Side-chain replacements in a nanobody against a Streptomyces HTH gntR-type domain-containing protein

Target sequence: MGPKSEPVYRTIREWIATGKYSPGSKLPSERTLSEELEIGRTALRQVLAKLVAEGVVEVHGRSSYRVPDRSVTTEAPADVEPNPGRSMASGRCTTTAG

Starting nanobody (VHH): EVQLVESGGGLVQPGGSLRLSCAASGRSFDIYNMAWFRQAPGQEREFVAGIKWIGNRTLYADSVRGRFTNSRDNSKNTLYLQMNSLRAEDTAVYYCAALLPSPRYSLSDESSYDYWGQGTLVTVSS

This is the structural model for those sequences.
Amino acid sequence: MGPKSEPVYRTIREWIATGKYSPGSKLPSERTLSEELEIGRTALRQVLAKLVAEGVVEVHGRSSYRVPDRSVTTEAPADVEPNPGRSMASGRCTTTAG
Amino acid sequence: EVQLVESGGGLVQPGGSLRLSCAASGRSFDIYNMAWFRQAPGQEREFVAGIKWIGNRTLYADSVRGRFTNSRDNSKNTLYLQMNSLRAEDTAVYYCAALLPSPRYSLSDESSYDYWGQGTLVTVSS
Repeated sequence: MGPKSEPVYRTIREWIATGKYSPGSKLPSERTLSEELEIGRTALRQVLAKLVAEGVVEVHGRSSYRVPDRSVTTEAPADVEPNPGRSMASGRCTTTAG
Repeated sequence: EVQLVESGGGLVQPGGSLRLSCAASGRSFDIYNMAWFRQAPGQEREFVAGIKWIGNRTLYADSVRGRFTNSRDNSKNTLYLQMNSLRAEDTAVYYCAALLPSPRYSLSDESSYDYWGQGTLVTVSS
């Protein structure tokens, strides 16, 4: 990723982390994202490809993406209220220490 | 989460100048759009100036255009508002605000902003 891509990558991750885009919701189109984040389409696609590879977003159509709406269940039931997240899609299933 | 603290307010004569600062703490200041809003007693809070996180593009309310300059220094996590040619109608509490950019936000719409400072009072009086 280029230097301008790193802040855009962090922005999209922060959207998801803060709930601006909840699980299952669609992200804006590539055109809209390119305009609003002031980044070229090629660099944006590299950012989105990285986010897809990390499981943070998923492809929804041509030039369209969404936040995954899935639960990680294999490790959750044993420590339901706390379940260790193995991927970005399951951060709420950590073991409760307290 | 971002915490914002304004400073630099005070009493100044008409035609004078002040520089407001907004110190940000917390993560990722450099990815937030920032703005100044102000509220005079008995009035609704109004947009003053906004600045995007990238490209340094700024937007100003018509009432302050040409007199106020909004800028940011990401290395210091600080937003600035240079206010020149101050008038009595500029008297207000000035608030710093931050939002993550998104296609459905408006830089000038206070409901778009996620984080707010406590405010700093600017009084323009003879």

The site on this gntR-type protein was largely helical, with hydrophobic Pro7, Trp15 and Leu37 among charged Arg10, Glu14, Lys20, Glu36 and Glu38. The starting binder reached it with all three antigen-binding loops, CDR1, CDR2 and CDR3. Numbering is sequential along each chain and follows no antibody scheme.

Every structure and verdict on binding came from prediction, not from measurement. Each candidate was built from and compared with the best design so far, called the baseline.

Candidate 1. Ser28Pro, Trp53Phe and Pro101Val together gave a predicted gain and were carried forward. In CDR1, Pro28 packed against target Glu14, where serine had only grazed target Arg10. In CDR2, the smaller Phe53 kept target Pro7 but released Val8 and Leu37. In CDR3, Val101 retained the backbone hydrogen bond to target Trp15 and the packing on Leu37, but lost Thr11. Binder Tyr32 also gained a hydrogen bond and packing with target Glu14, and binder Ser102 met target Lys20. No single replacement could be credited.

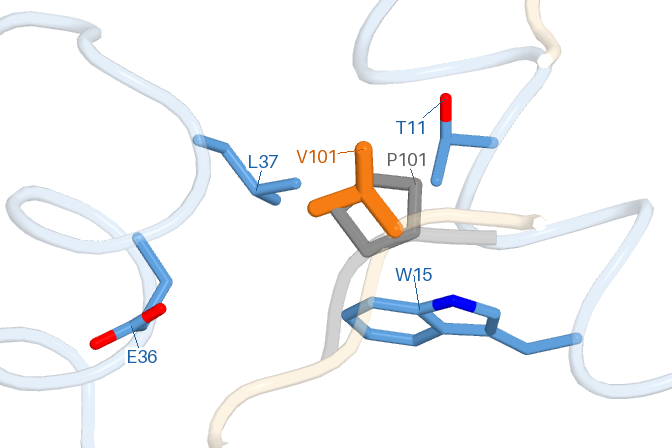
Pro101Val is shown near target Thr11, Trp15, Glu36 and Leu37, with the old side chain gray, the new one orange and target residues blue. The close-ups each come from a single predicted structure, whose polar contacts are dashed; a bond that most other predictions lack is treated as absent in the text.

Candidate 2. Pro28Tyr was disfavored by the calculation. The tyrosine reached target Arg10 as well as Glu14, and binder Ile31 gained target Thr11, but binder Tyr32 stopped packing on Glu14. The larger ring may have made its contacts at a neighbor's expense.

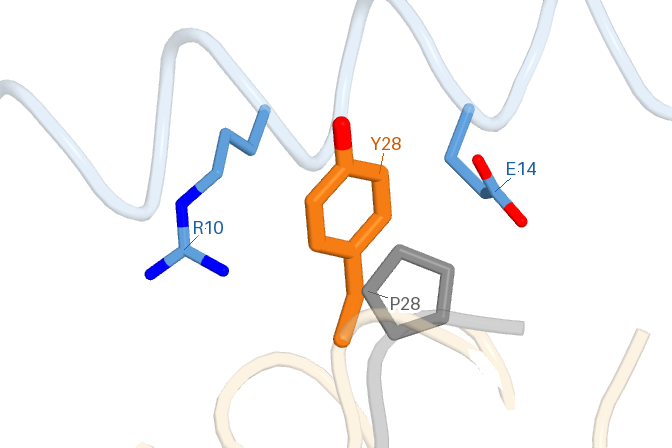
Pro28Tyr is shown beside target Arg10 and Glu14.

Candidate 3. Ile31Thr, Val101Pro and Ser106Asp were predicted to impair binding. In the baseline, Ile31 of CDR1 lay against target Pro7, Arg10 and Glu14, and Val101 met target Trp15 and Leu37, while Ser106 of CDR3 had no consistent partner. The candidate could not be placed reliably, so a loss of packing from the smaller, polar threonine was only one possibility.

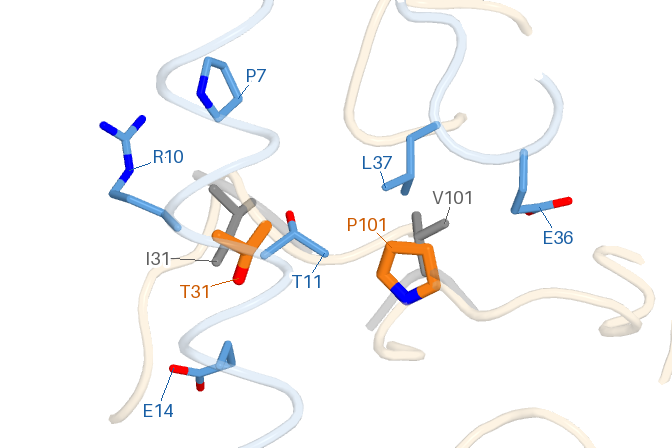
Ile31Thr and Val101Pro appear with target Pro7, Arg10, Glu14 and Leu37.

Candidate 4. Leu100Trp produced a large predicted loss. This CDR3 leucine had nestled against target Glu14, Trp15 and Lys20, where an aromatic ring and the carbon stems of charged side chains offered a nonpolar surface. Tryptophan gave no dependable model, perhaps because it was too bulky for that space.

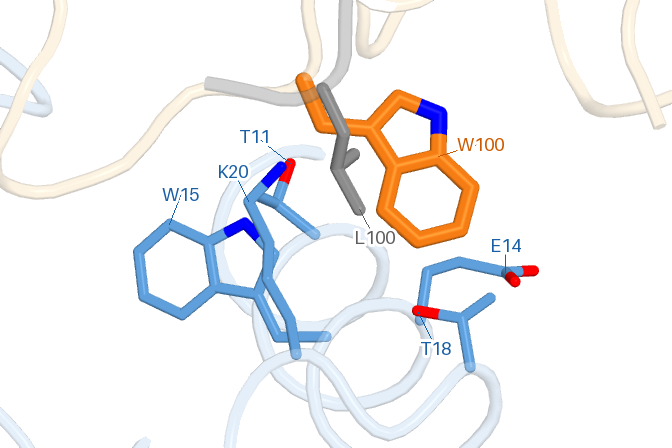
Leu100Trp is drawn among target Glu14, Trp15, Thr18 and Lys20.

Candidate 5. Tyr105Lys was superior by the score and entered the baseline. The CDR3 tyrosine had only brushed target Glu36, and lysine made no lasting contact. Binder Lys52 even lost its salt bridge to target Glu38, so the contacts did not explain the gain. Longer-range attraction to this acidic patch may have contributed.

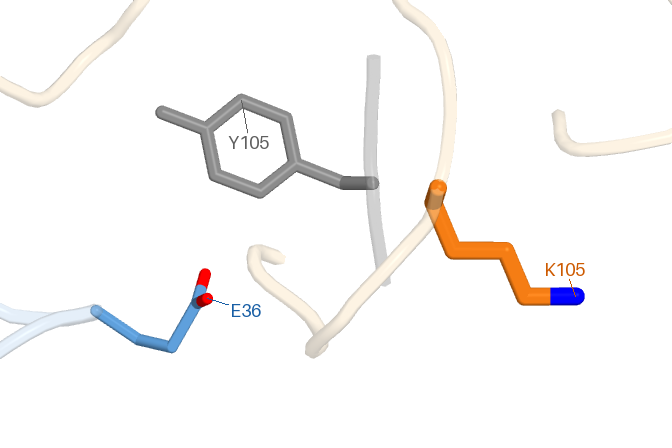
Tyr105Lys is shown with target Glu36.

Candidate 6. Phe53Leu was expected to hurt greatly. Phenylalanine had rested on target Pro7, and with leucine the binder's placement became uncertain. Aromatic faces pack well on proline rings, which suggested that hydrophobicity alone was insufficient here.

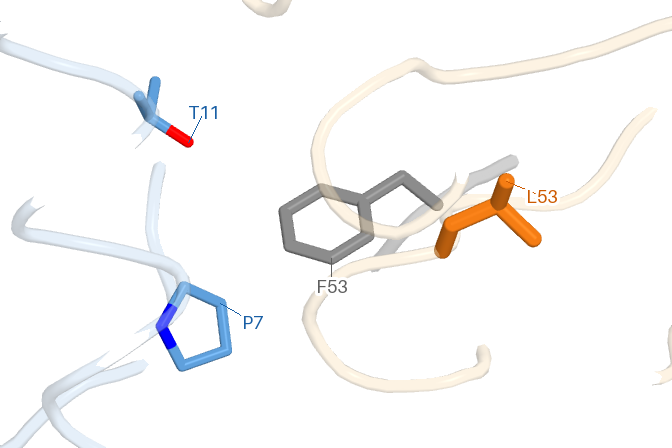
Phe53Leu appears beside target Pro7 and Thr11.

Candidate 7. Pro28Tyr with Tyr32Asn was strongly disfavored by the calculation. Both original CDR1 residues had packed on target Glu14, and Tyr32 had also hydrogen-bonded to it. No trustworthy complex emerged. Asparagine may have been too short to reach, although Pro28Tyr had already been unfavorable alone.

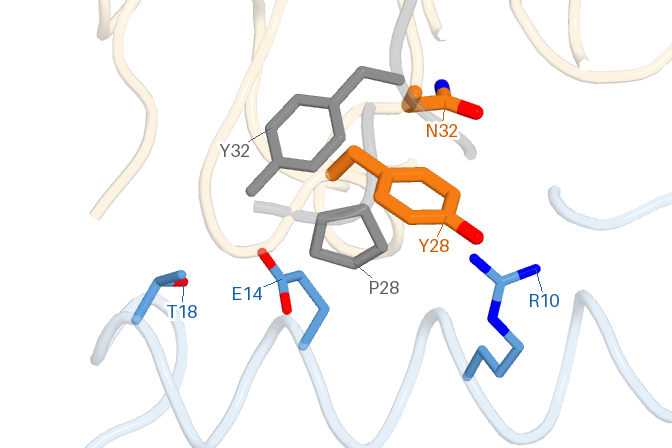
Tyr32Asn and Pro28Tyr are overlaid on the baseline pose near target Arg10, Glu14 and Thr18.

Candidate 8. Phe53Trp and Pro103Leu brought a large predicted loss. Phe53 had covered target Pro7, while Pro103 of CDR3 fitted against the target's Pro28, Thr32 and Glu36. The new contacts could not be assigned. Since the starting design had accommodated Trp53, removal of the compact, rigid proline was a plausible but unisolated cause.

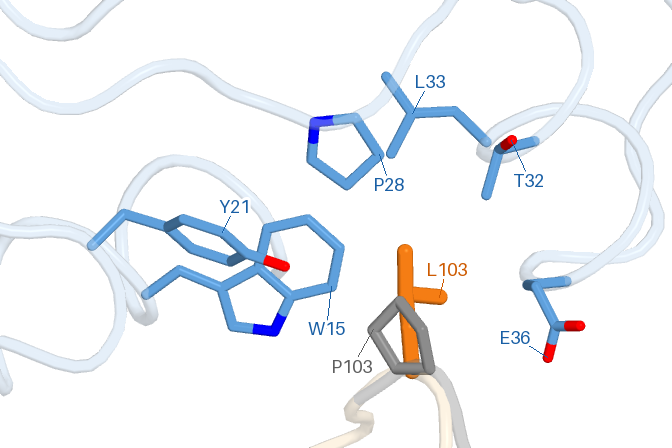
Pro103Leu is drawn with target Trp15, Pro28, Thr32 and Glu36.

Candidate 9. Arg27Lys plus Leu100Val was far inferior by the score, and its bound position was unresolved. Arg27 of CDR1 had formed a salt bridge with target Glu14. Lysine kept the charge but changed its geometry, while valine shortened the side chain facing target Trp15 and Lys20. Either seemingly conservative replacement could have been responsible.

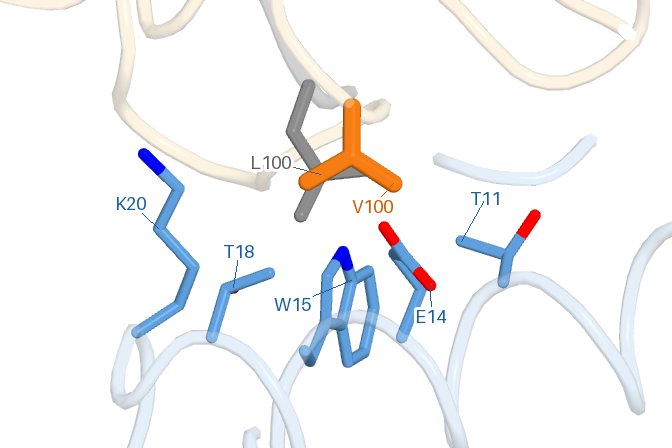
Leu100Val is shown among target Glu14, Trp15 and Lys20.

Candidate 10. Ile54Tyr and Pro103Lys were predicted to impair binding severely. Ile54 of CDR2 had packed on target Leu37 and Glu38, and Pro103 on target Pro28, Thr32 and Glu36. Without a reliable structure, the effect of a bulky ring could not be separated from that of a more flexible CDR3.

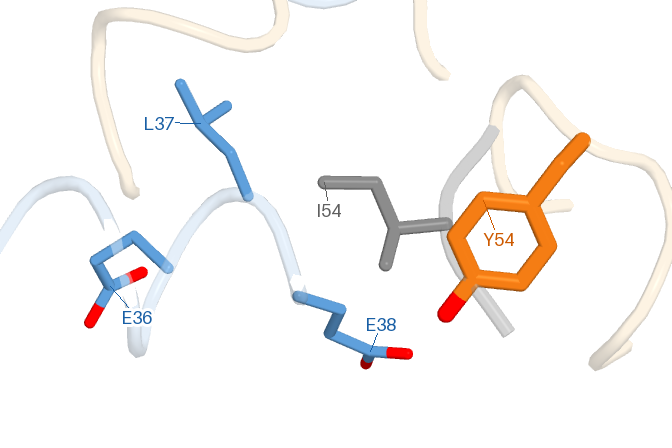
Ile54Tyr is superimposed on the baseline pose beside target Glu36, Leu37 and Glu38.

Candidate 11. Asp30Ser with Ile31Thr was expected to hurt badly and yielded no credible arrangement. Serine removed the charge that had paired with target Arg10. Threonine shrank the nonpolar side chain that had covered target Pro7, Arg10, Thr11 and Glu14. Together they probably undermined CDR1's hold on this helix.

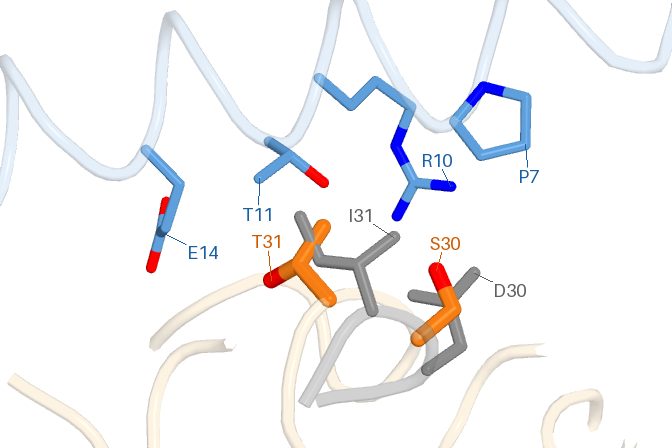
Ile31Thr and Asp30Ser are laid onto the baseline pose near target Pro7, Arg10, Thr11 and Glu14.

Candidate 12. For Ile31Thr and Leu100Ala, the predicted loss was large. The original residues had approached target Glu14 from CDR1 and CDR3, and between them also covered target Pro7 and Trp15. Trimming both presumably left too little packing, though the model was too uncertain to show it.

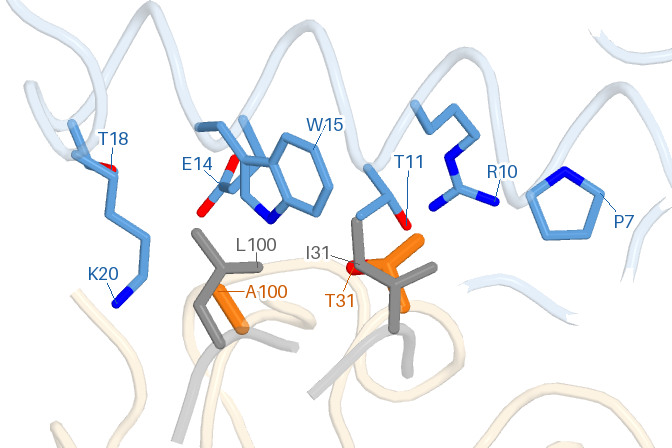
Ile31Thr and Leu100Ala appear with target Pro7, Arg10, Glu14, Trp15 and Lys20.

Candidate 13. Leu100Glu was heavily disfavored by the calculation. Glutamate might in principle have paired with target Lys20, but no convincing complex formed. Putting a charge where leucine had lain against target Trp15 and acidic Glu14 likely carried costs in desolvation and repulsion.

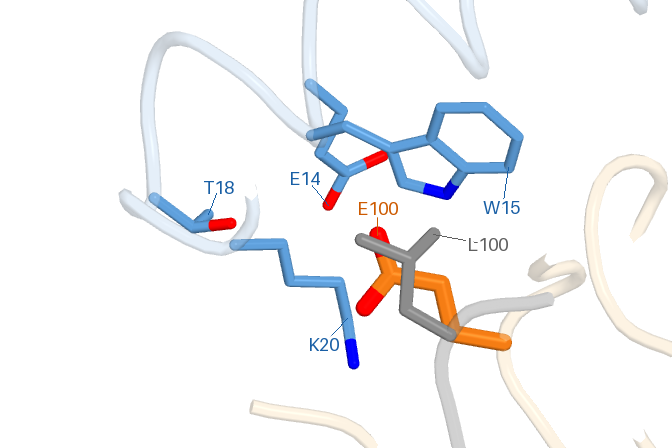
Leu100Glu is drawn beside target Glu14, Trp15, Thr18 and Lys20.

Candidate 14. Phe53Leu, Leu100Ser and Tyr115Phe were much inferior by the score, leaving the interface undefined. They removed the ring on target Pro7, put a small polar group opposite target Trp15, and took the hydroxyl from a CDR3 residue that had skimmed target Thr18. Phe53Leu had been costly alone, so this said little about the others.

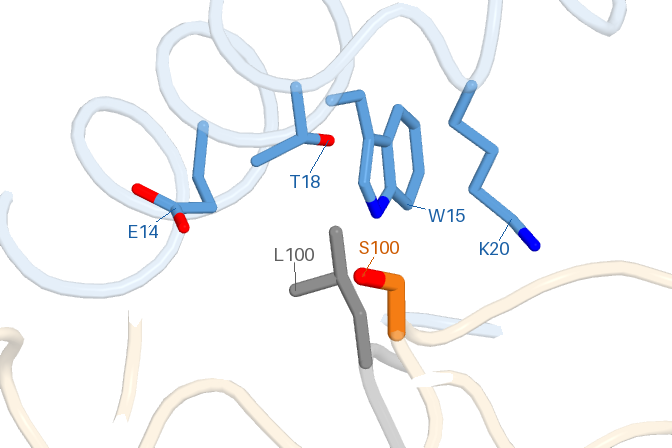
Leu100Ser is shown with target Glu14, Trp15, Thr18 and Lys20.

Candidate 15. Ile31Leu and Leu100Gly were predicted to impair binding sharply, and no clear docking geometry resulted. Leucine altered the branching against target Pro7 and Arg10, while glycine eliminated the side chain against target Glu14, Trp15 and Lys20. That drastic change could have masked any effect of the subtler one.

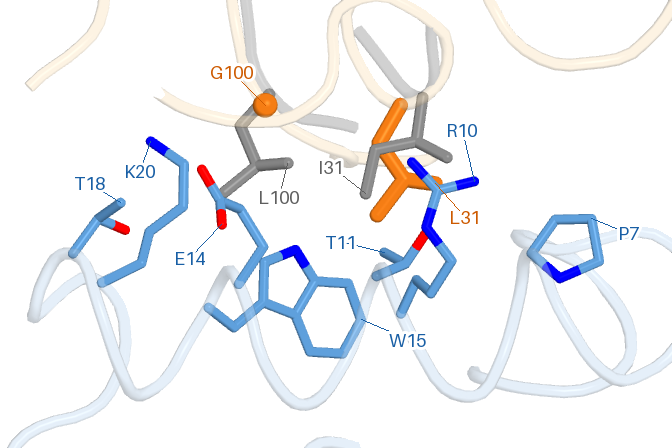
Ile31Leu and Leu100Gly are overlaid on the baseline pose with target Pro7, Arg10, Glu14, Trp15 and Lys20.

Candidate 16. Ser102Arg gave a large predicted gain and joined the baseline. The CDR3 serine had made only glancing contact with target Trp15, Lys20 and Glu36, whereas arginine packed against Trp15 and Lys20. Its long chain and flat, cationic tip were well suited to an aromatic neighbor, which apparently outweighed the like charge of Lys20 nearby.

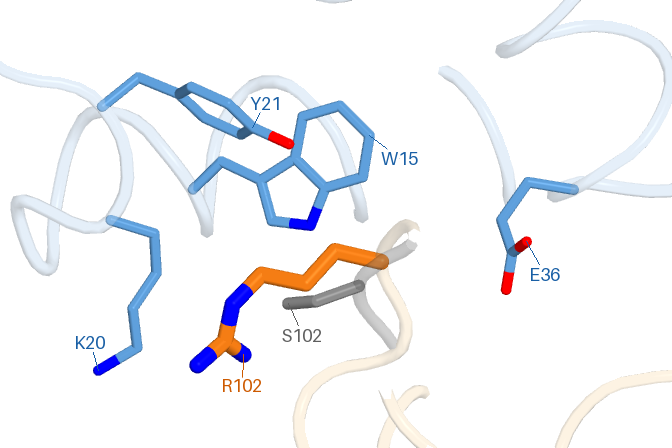
Ser102Arg appears among target Trp15, Lys20, Tyr21 and Glu36.

Candidate 17. Pro28His and Ile54Arg were expected to help, and both were kept. Binder position 28 traded packing on target Glu14 for packing and a hydrogen bond with Arg10. Where isoleucine had simply rested on target Leu37 and Glu38, arginine packed and formed a salt bridge with Glu38, and hydrogen-bonded to the target backbone at Lys4, Leu37 and Glu38. Binder Asn56 gained a hydrogen bond to Glu38 too, and binder Ile31 and Phe53 picked up target Pro7 and Leu37, respectively. These additions seemingly offset the departure of binder Arg27 and Tyr32 from target Glu14, but neither replacement was tested alone.

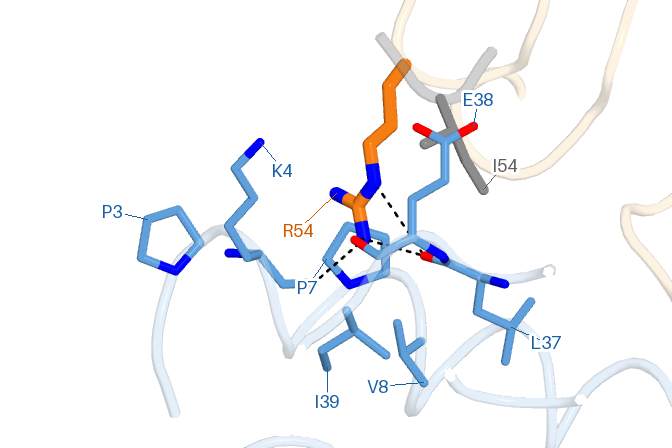
Ile54Arg is drawn with target Lys4, Pro7, Leu37 and Glu38.

Candidate 18. Arg102Tyr was inferior by the score. Tyrosine preserved packing on target Trp15 and Lys20, added Tyr21 and removed the like-charge pairing, but binder Pro103 lost the target's Pro28. The rigid ring may have displaced the loop where flexible arginine had not.

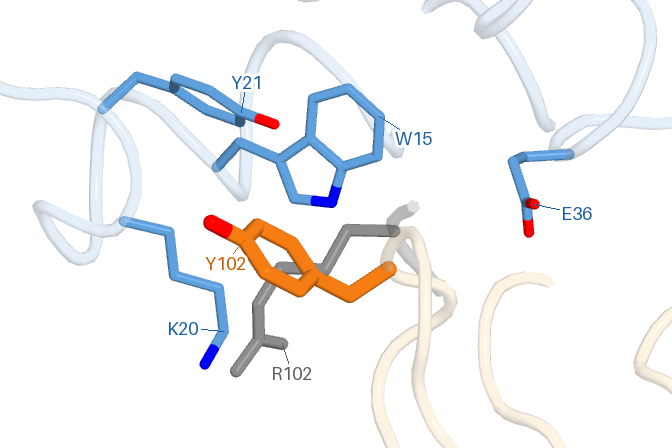
Arg102Tyr is shown beside target Trp15, Lys20, Tyr21 and Glu36.

Candidate 19. Asp30Gly, Phe53Tyr and Leu100Phe were strongly disfavored by the calculation. They removed the salt-bridge partner of target Arg10, added a hydroxyl to the ring by target Leu37 and Glu38, and enlarged the side chain against target Trp15. The complex could not be modelled with confidence, and the loss could not be apportioned.

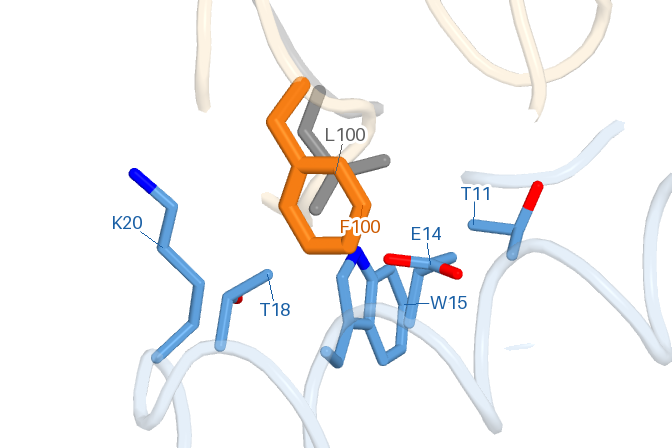
Leu100Phe appears among target Glu14, Trp15, Thr18 and Lys20.

Candidate 17 was the best overall, with a confidently modelled interface and a large predicted gain over the start. It carried Ser28His, Trp53Phe, Ile54Arg, Pro101Val, Ser102Arg and Tyr105Lys.

Final nanobody: EVQLVESGGGLVQPGGSLRLSCAASGRHFDIYNMAWFRQAPGQEREFVAGIKFRGNRTLYADSVRGRFTNSRDNSKNTLYLQMNSLRAEDTAVYYCAALLVRPRKSLSDESSYDYWGQGTLVTVSS

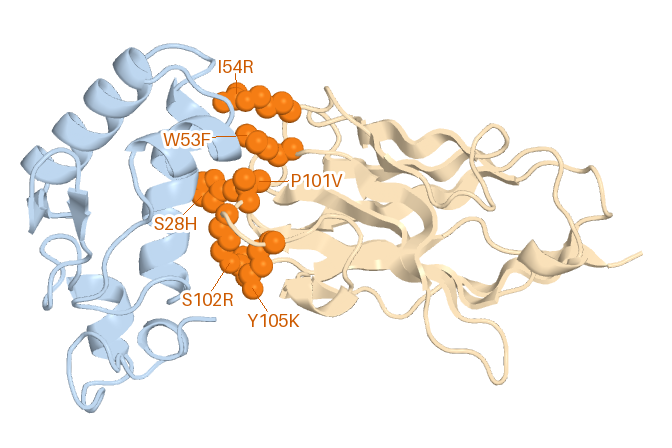
The whole final complex is shown with the target pale blue, the binder pale orange and side chains that differ from the start as orange spheres.

The predictions favored a CDR3 gathered around target Trp15: medium-sized, nonpolar Leu100, a backbone hydrogen bond from Val101, long Arg102 and compact Pro103. Arg102 had the clearest individual support as an improvement. They also favored opposite charges around this core, with binder Asp30 facing target Arg10, binder Asp114 facing target Lys20, and binder Lys52 and Arg54 facing target Glu38. Hydrophobic Ile31, aromatic Phe53 and hydrogen-bonding His28 and Asn56 completed the binder's surface, and Lys105 was preferred without a steady contact.

The clearest things to avoid, by prediction, were great bulk or negative charge at binder position 100, leucine at 53, and tyrosine in place of Pro28 or Arg102. Shrinking Leu100 or replacing binder Asp30, Ile31 or Pro103 was also disfavored, although that evidence came only from combined replacements.